The target is a Roadblock/LAMTOR2 domain-containing protein from a Candidatus Lokiarchaeota archaeon, or possibly one domain of it: MKDVINSTQICNFLDDVEHNFPNFVAAVISDSDGLPIGSKIPKGFQYQENILALEAITREKGFLENSNYIKVKVALNEDKSVRLLLLLNKPKNYLNGFKNLKRIVQRQMLF

The starting binder is a 126-residue nanobody: QVQLVESGGGLVQAGGSLRLSCAASGRTDSIYLVGWFRQAPGKEREIVGAILWSGGGTYYADSVRGRVTISRDYAQNTVYLQMNSLKPEDTAVYYCAASTFSSSGSLKRVSFYSYWGQGTQVTVSS

The target's site combines the hydrophobic side chains of I51 and L54, in a helix, and F63, in a loop. It also includes polar Q48 and N50, acidic D33 and E60, and basic R59. Residues are numbered sequentially along each chain, without an antibody numbering scheme. All structures and outcomes here are a model's predictions, plausible but untested by experiment.

Each design mutates the best sequence so far, called the parent sequence.

## Design 1: Y32D

Y32, in the binder's CDR1, lies against target Q48 and I51. With aspartate in its place, the modelled interface deteriorates, and the mutation is dropped. The nanobody has no reliable placement, probably because a short, charged side chain cannot cover I51 as an aromatic ring does.

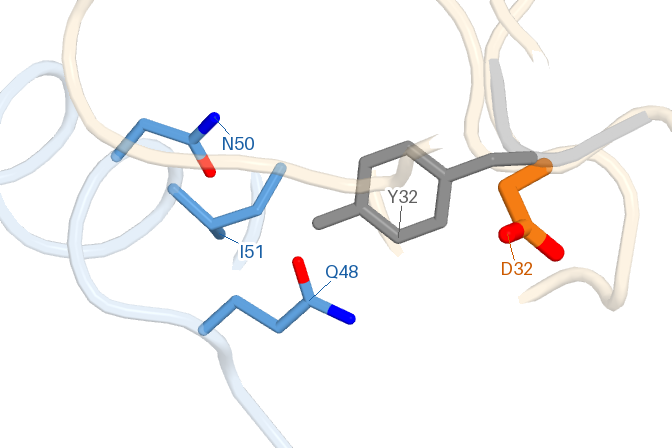
Y32D overlaid on the parent's pose, with the old side chain gray, the new one orange, and target Q48, N50 and I51 blue. In every panel, a dashed line is a polar contact in that particular model; only those that persist from model to model count as bonds in the text.

## Design 2: F101D and S102G

In CDR3, F101 has no consistent partner, while S102 hydrogen-bonds to target Q48. The modelled interface improves with F101D and S102G, and both enter the parent sequence.

D101 only grazes Q48, G102 makes no steady contact, and the binder's framework residue D62 loses its salt bridge to target R59. These contacts do not explain the gain, which could come from either mutation.

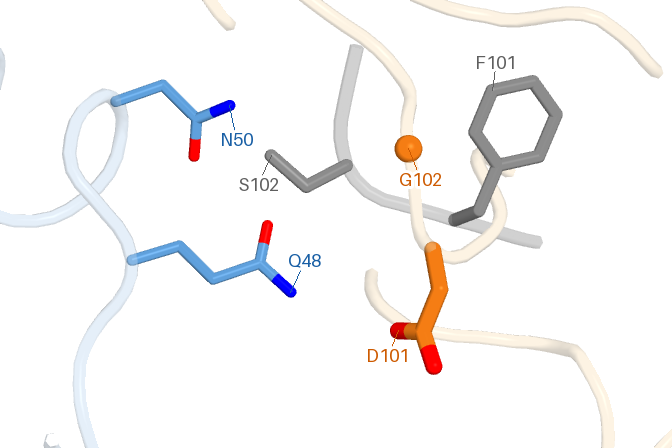
F101D and S102G with target Q48 and N50.

## Design 3: T58A

The binder's T58, in CDR2, brushes target G62 and F63. Trimming it to alanine leaves the modelled interface about the same, so threonine stays. A58 forms a backbone-to-backbone hydrogen bond with F63, an interaction that needs no particular side chain.

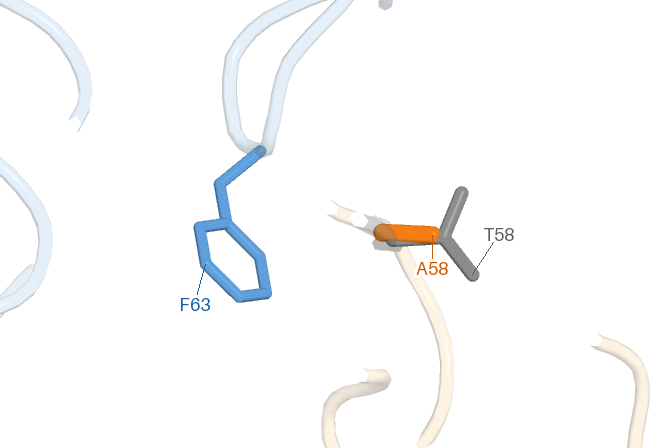
Binder mutation T58A with target F63.

## Design 4: Y32G and Y59F

Y32G removes the ring resting on target Q48 and I51, while Y59F takes the hydroxyl off a CDR2 residue that contacts target L54 and F63. The modelled interface deteriorates sharply, and neither is kept.

The binding arrangement becomes uncertain. Losing Y32 is a plausible cause, given design 1, but Y59F may contribute.

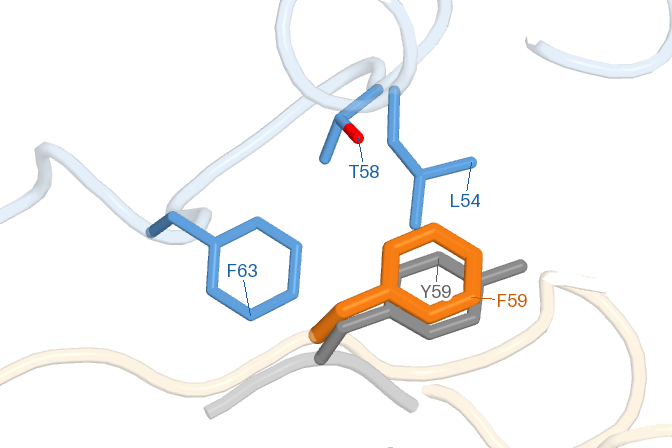
Y59F with target L54, T58 and F63.

## Design 5: A50Y and S103L

A50 in CDR2 just reaches target F63, and S103 in CDR3 hydrogen-bonds through its backbone to target N50. When they become tyrosine and leucine, the modelled interface deteriorates greatly, and the parent sequence stands.

No dependable pose emerges. Tyrosine may be too bulky beside F63, or leucine may suit the polar surroundings of N50 poorly, and the paired change cannot separate these ideas.

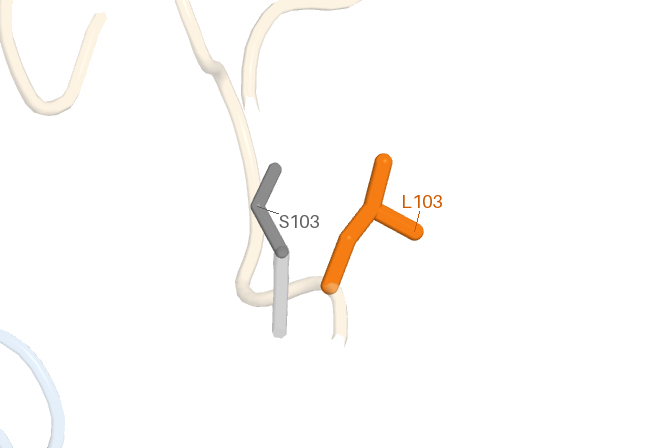
S103L overlaid on the parent's pose, with no target residue near enough to draw.

## Design 6: L52V

L52 in CDR2 sits against target I51 and F63. Shortening it to valine makes the modelled interface deteriorate markedly, so leucine remains. The model cannot place this variant with confidence, which suggests that this parent sequence depends on leucine's reach across the hydrophobic patch.

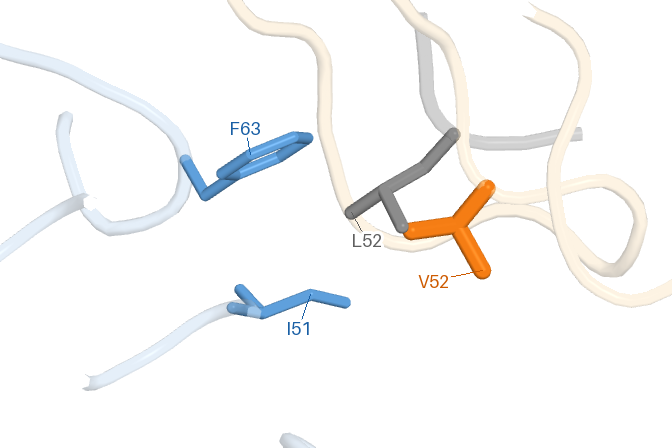
L52V with target I51 and F63.

## Design 7: A50I and K108R

A50I enlarges the alanine that skims target F63, and K108R replaces a CDR3 lysine lying against target L54. The modelled interface improves, and both mutations are carried forward.

I50 now packs against F63, while R108 retains the L54 contact and adds a salt bridge to target D33. Elsewhere, binder L33 loses target F63 and binder F112 loses its packing against target N50. Fuller hydrophobic contact and the new charge pair could each account for the gain.

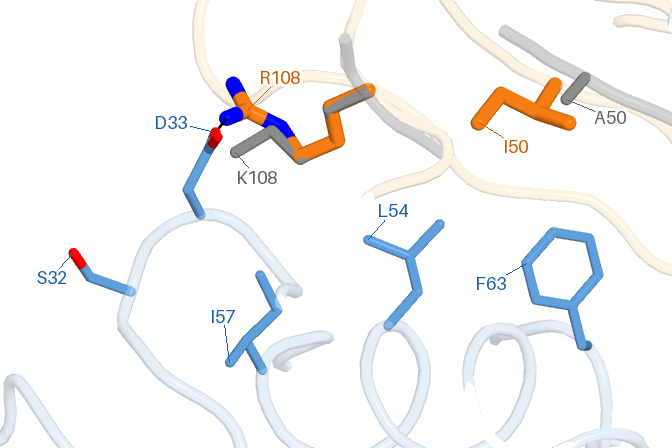
A50I and K108R with target S32, D33, L54, I57 and F63.

## Design 8: Y59W

The binder's Y59 rests on target L54 and F63. With tryptophan here, the modelled interface improves, and this design becomes the parent sequence.

W59 keeps both partners and also packs against and hydrogen-bonds to target T58, although the binder's own T58 loses a backbone hydrogen bond to F63. The indole probably suits this spot because it offers a broad nonpolar face together with a hydrogen-bond donor.

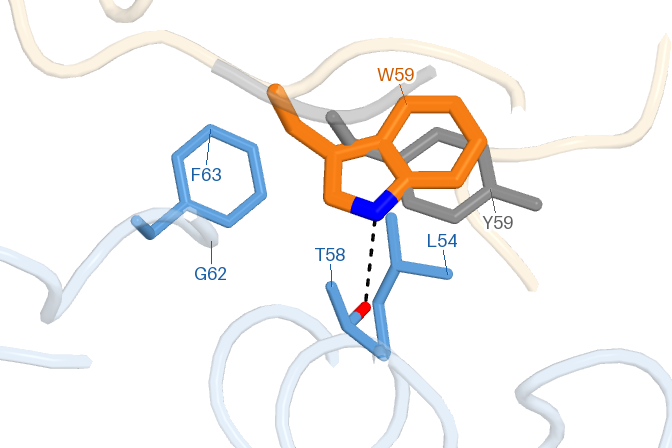
Y59W with target L54, T58, G62 and F63.

## Design 9: L33H and R108S

L33 in CDR1 lightly touches target I51, while binder R108 pairs with target D33 and leans on L54. Substituting histidine and serine, respectively, makes the modelled interface deteriorate severely, and both are discarded.

H33 finds no steady partner. S108 hydrogen-bonds to the backbone of D33, and binder S106 gains contact with target L35, but binder Y32 comes away from target Q48 and I51. Losing arginine's charge and reach, disturbing CDR1, or both could be responsible.

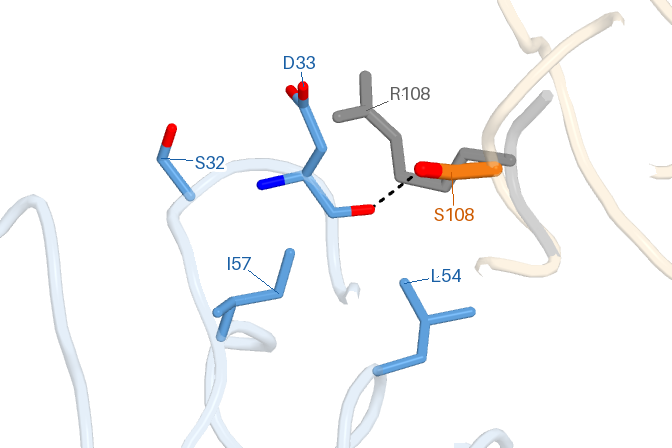
R108S with target S32, D33, L54 and I57.

## Design 10: S106D and R108Y

S106D replaces a CDR3 serine that hydrogen-bonds to the backbone of target D33, and R108Y replaces the arginine contacting target D33 and L54. The modelled interface deteriorates steeply, leaving the parent sequence in place.

There is no trustworthy pose to inspect. Charge repulsion is a reasonable guess, since the pair removes a positive charge and adds a negative one beside an acidic target residue.

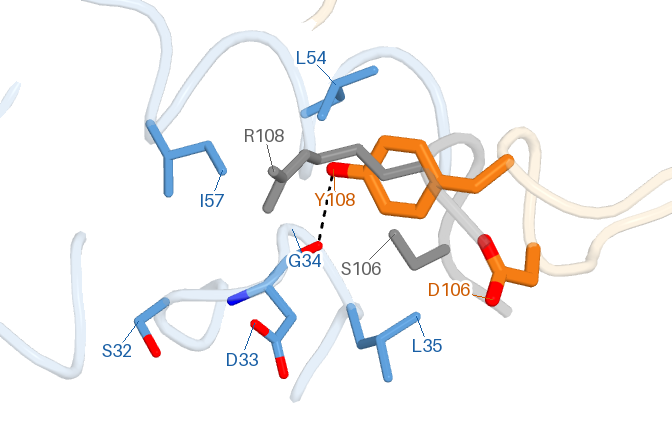
S106D and R108Y with target S32, D33, G34, L35, L54 and I57.

## Design 11: L52V

L52V returns in a parent sequence that now carries I50, W59 and R108, and in which L52 contacts target F63. The modelled interface is essentially unchanged, and leucine is retained.

V52 still reaches F63. The contacts acquired since design 6 may make leucine's extra length dispensable. A mutation's effect can depend strongly on the sequence around it.

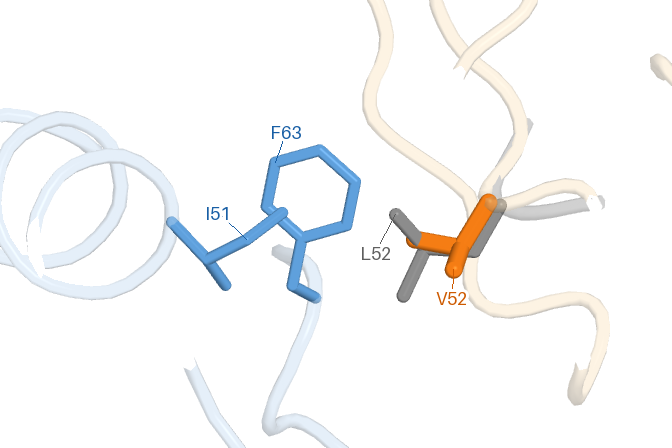
L52V with target I51 and F63.

## Design 12: L107D and F112Y

In CDR3, L107 nestles against target N50, I51, L54 and F63, whereas F112 only grazes N50. With L107D and F112Y, the modelled interface deteriorates heavily, and neither is adopted.

Both new residues hydrogen-bond to N50, Y112 also packs against it, and binder L33 gains contact with I51. However, the hydrophobic contacts of position 107 vanish, as does the backbone bond from binder S103 to N50. The likeliest problem is a charge placed against a nonpolar patch, though L107D is not tested alone.

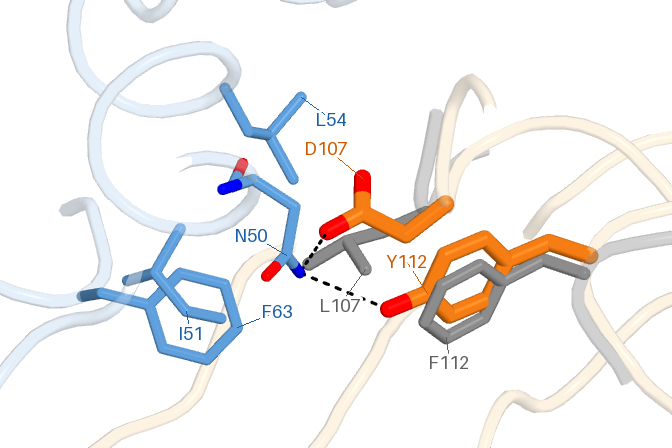
L107D and F112Y with target N50, I51, L54 and F63.

## Design 13: Y32T and R108S

Binder Y32 covers target Q48 and I51 and hydrogen-bonds to Q48, while binder R108 engages target D33 and L54. Changing them to threonine and serine makes the modelled interface deteriorate, so the parent sequence stays.

T32 has no consistent contact, and S108 bonds only to the backbone of D33. Binder S103 loses its backbone bond to target N50. Gains between binder D62 and target R59, and binder S106 and target L35, apparently cannot make up for shortening the two large side chains.

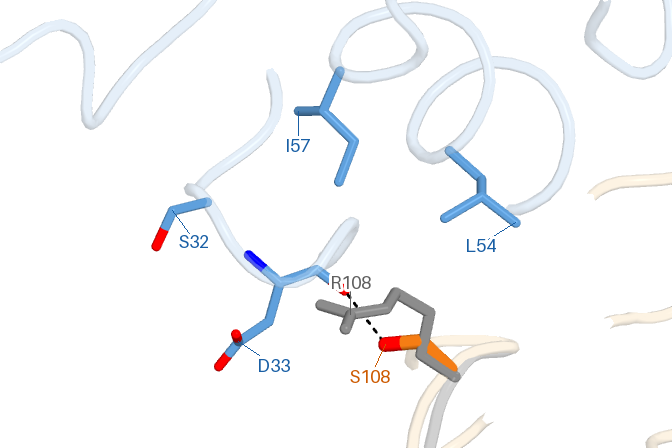
R108S with target S32, D33, L54 and I57.

## Design 14: T58M and S103A

T58M lengthens the binder residue that brushes target G62 and F63, and S103A trims the serine whose backbone bonds to target N50. The modelled interface holds roughly steady, and the pair is not carried forward.

M58 makes the same backbone bond to F63 that alanine does, again suggesting a tolerant position. A103 has only faint contact with N50, so the bond at 103 seems dispensable in this combination.

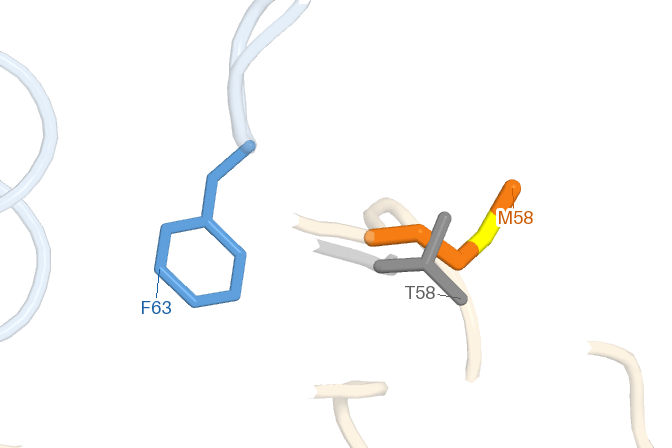
Binder mutation T58M with target F63.

## Design 15: F112P

The binder's F112 makes only glancing contact with target N50. On its replacement by proline, the modelled interface improves greatly, and the mutation joins the parent sequence.

P112 itself still hardly meets N50, and the changes lie elsewhere. Binder Y32 gains hydrogen bonds to the backbones of target Q46 and Q48, and binder L52 reaches target Y47, while binder L107 gives up target L54 and F63. Proline restricts the backbone, so it may reshape CDR3 and reseat the nanobody. Removing the bulky ring may also help.

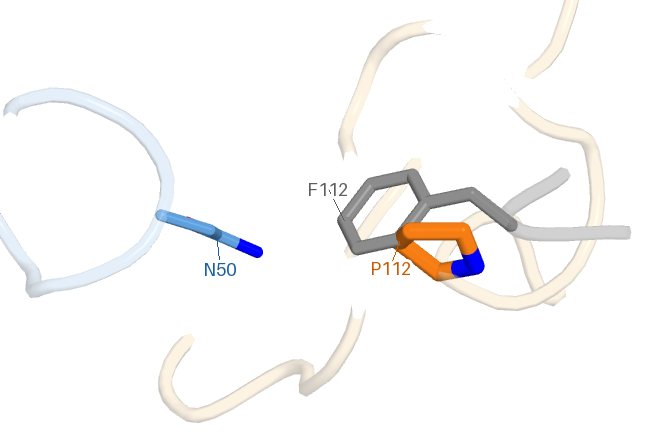
F112P with target N50.

## Design 16: S106N and R109T

Binder S106 bonds to the backbone of target D33 and touches target L35. R109, also in CDR3, lies against D33 and forms a salt bridge with it. The modelled interface deteriorates sharply with S106N and R109T, and both are rejected.

N106 preserves the backbone bond but not the L35 contact, and T109 has no steady partner. Binder Y32 loses its bond to target Q46, and binder S103 loses bonds to target Q48 and N50. Although binder L107 regains target L54 and R108 adds a bond to D33's backbone, these probably do not offset the missing salt bridge and hydrogen bonds.

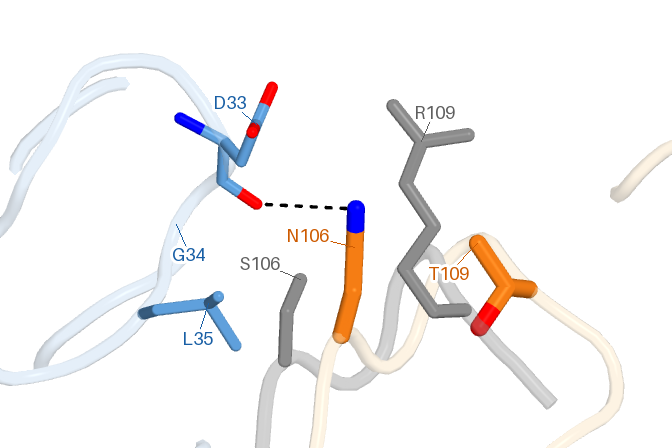
S106N and R109T with target D33, G34 and L35.

## What this target wants from a binder

The best sequence is design 15, which carries A50I, Y59W, F101D, S102G, K108R and F112P: QVQLVESGGGLVQAGGSLRLSCAASGRTDSIYLVGWFRQAPGKEREIVGIILWSGGGTWYADSVRGRVTISRDYAQNTVYLQMNSLKPEDTAVYYCAASTDGSSGSLRRVSPYSYWGQGTQVTVSS

Its interface is confidently modelled and much improved over the start.

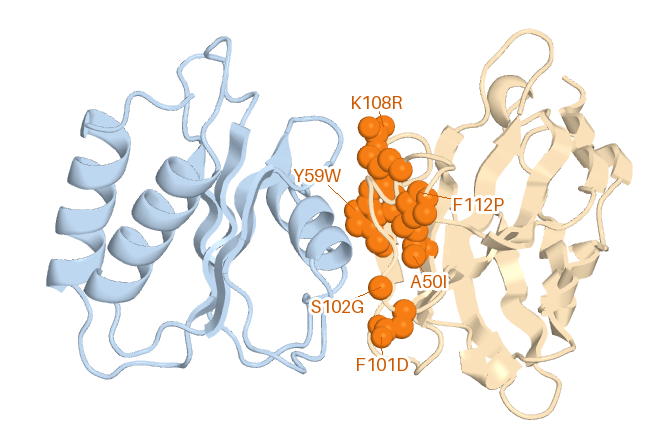
The whole final complex, with the target pale blue, the binder pale orange, and side chains that differ from the start as orange spheres.

The predictions favor hydrophobic cover for the target's I51, L54 and F63. The binder supplies it through aliphatic I50, L52 and L107, and through Y32 and W59, aromatic residues that also form hydrogen bonds. Beside target D33, they favor long, positive side chains, with arginine at binder positions 108 and 109 and a small, neutral serine at 106. Proline is favored at 112, apparently for its effect on loop shape, and D101 with G102 is favored as a pair. Binder position 58 tolerates varied side chains.

The predictions argue against shrinking binder Y32, putting a negative charge at 106 or 107, or removing either arginine. They also disfavor tyrosine at 50 combined with leucine at 103, and valine at 52 is tolerated only in the later parent sequence. Most of these cautions come from paired mutations, so the share belonging to each residue remains an inference.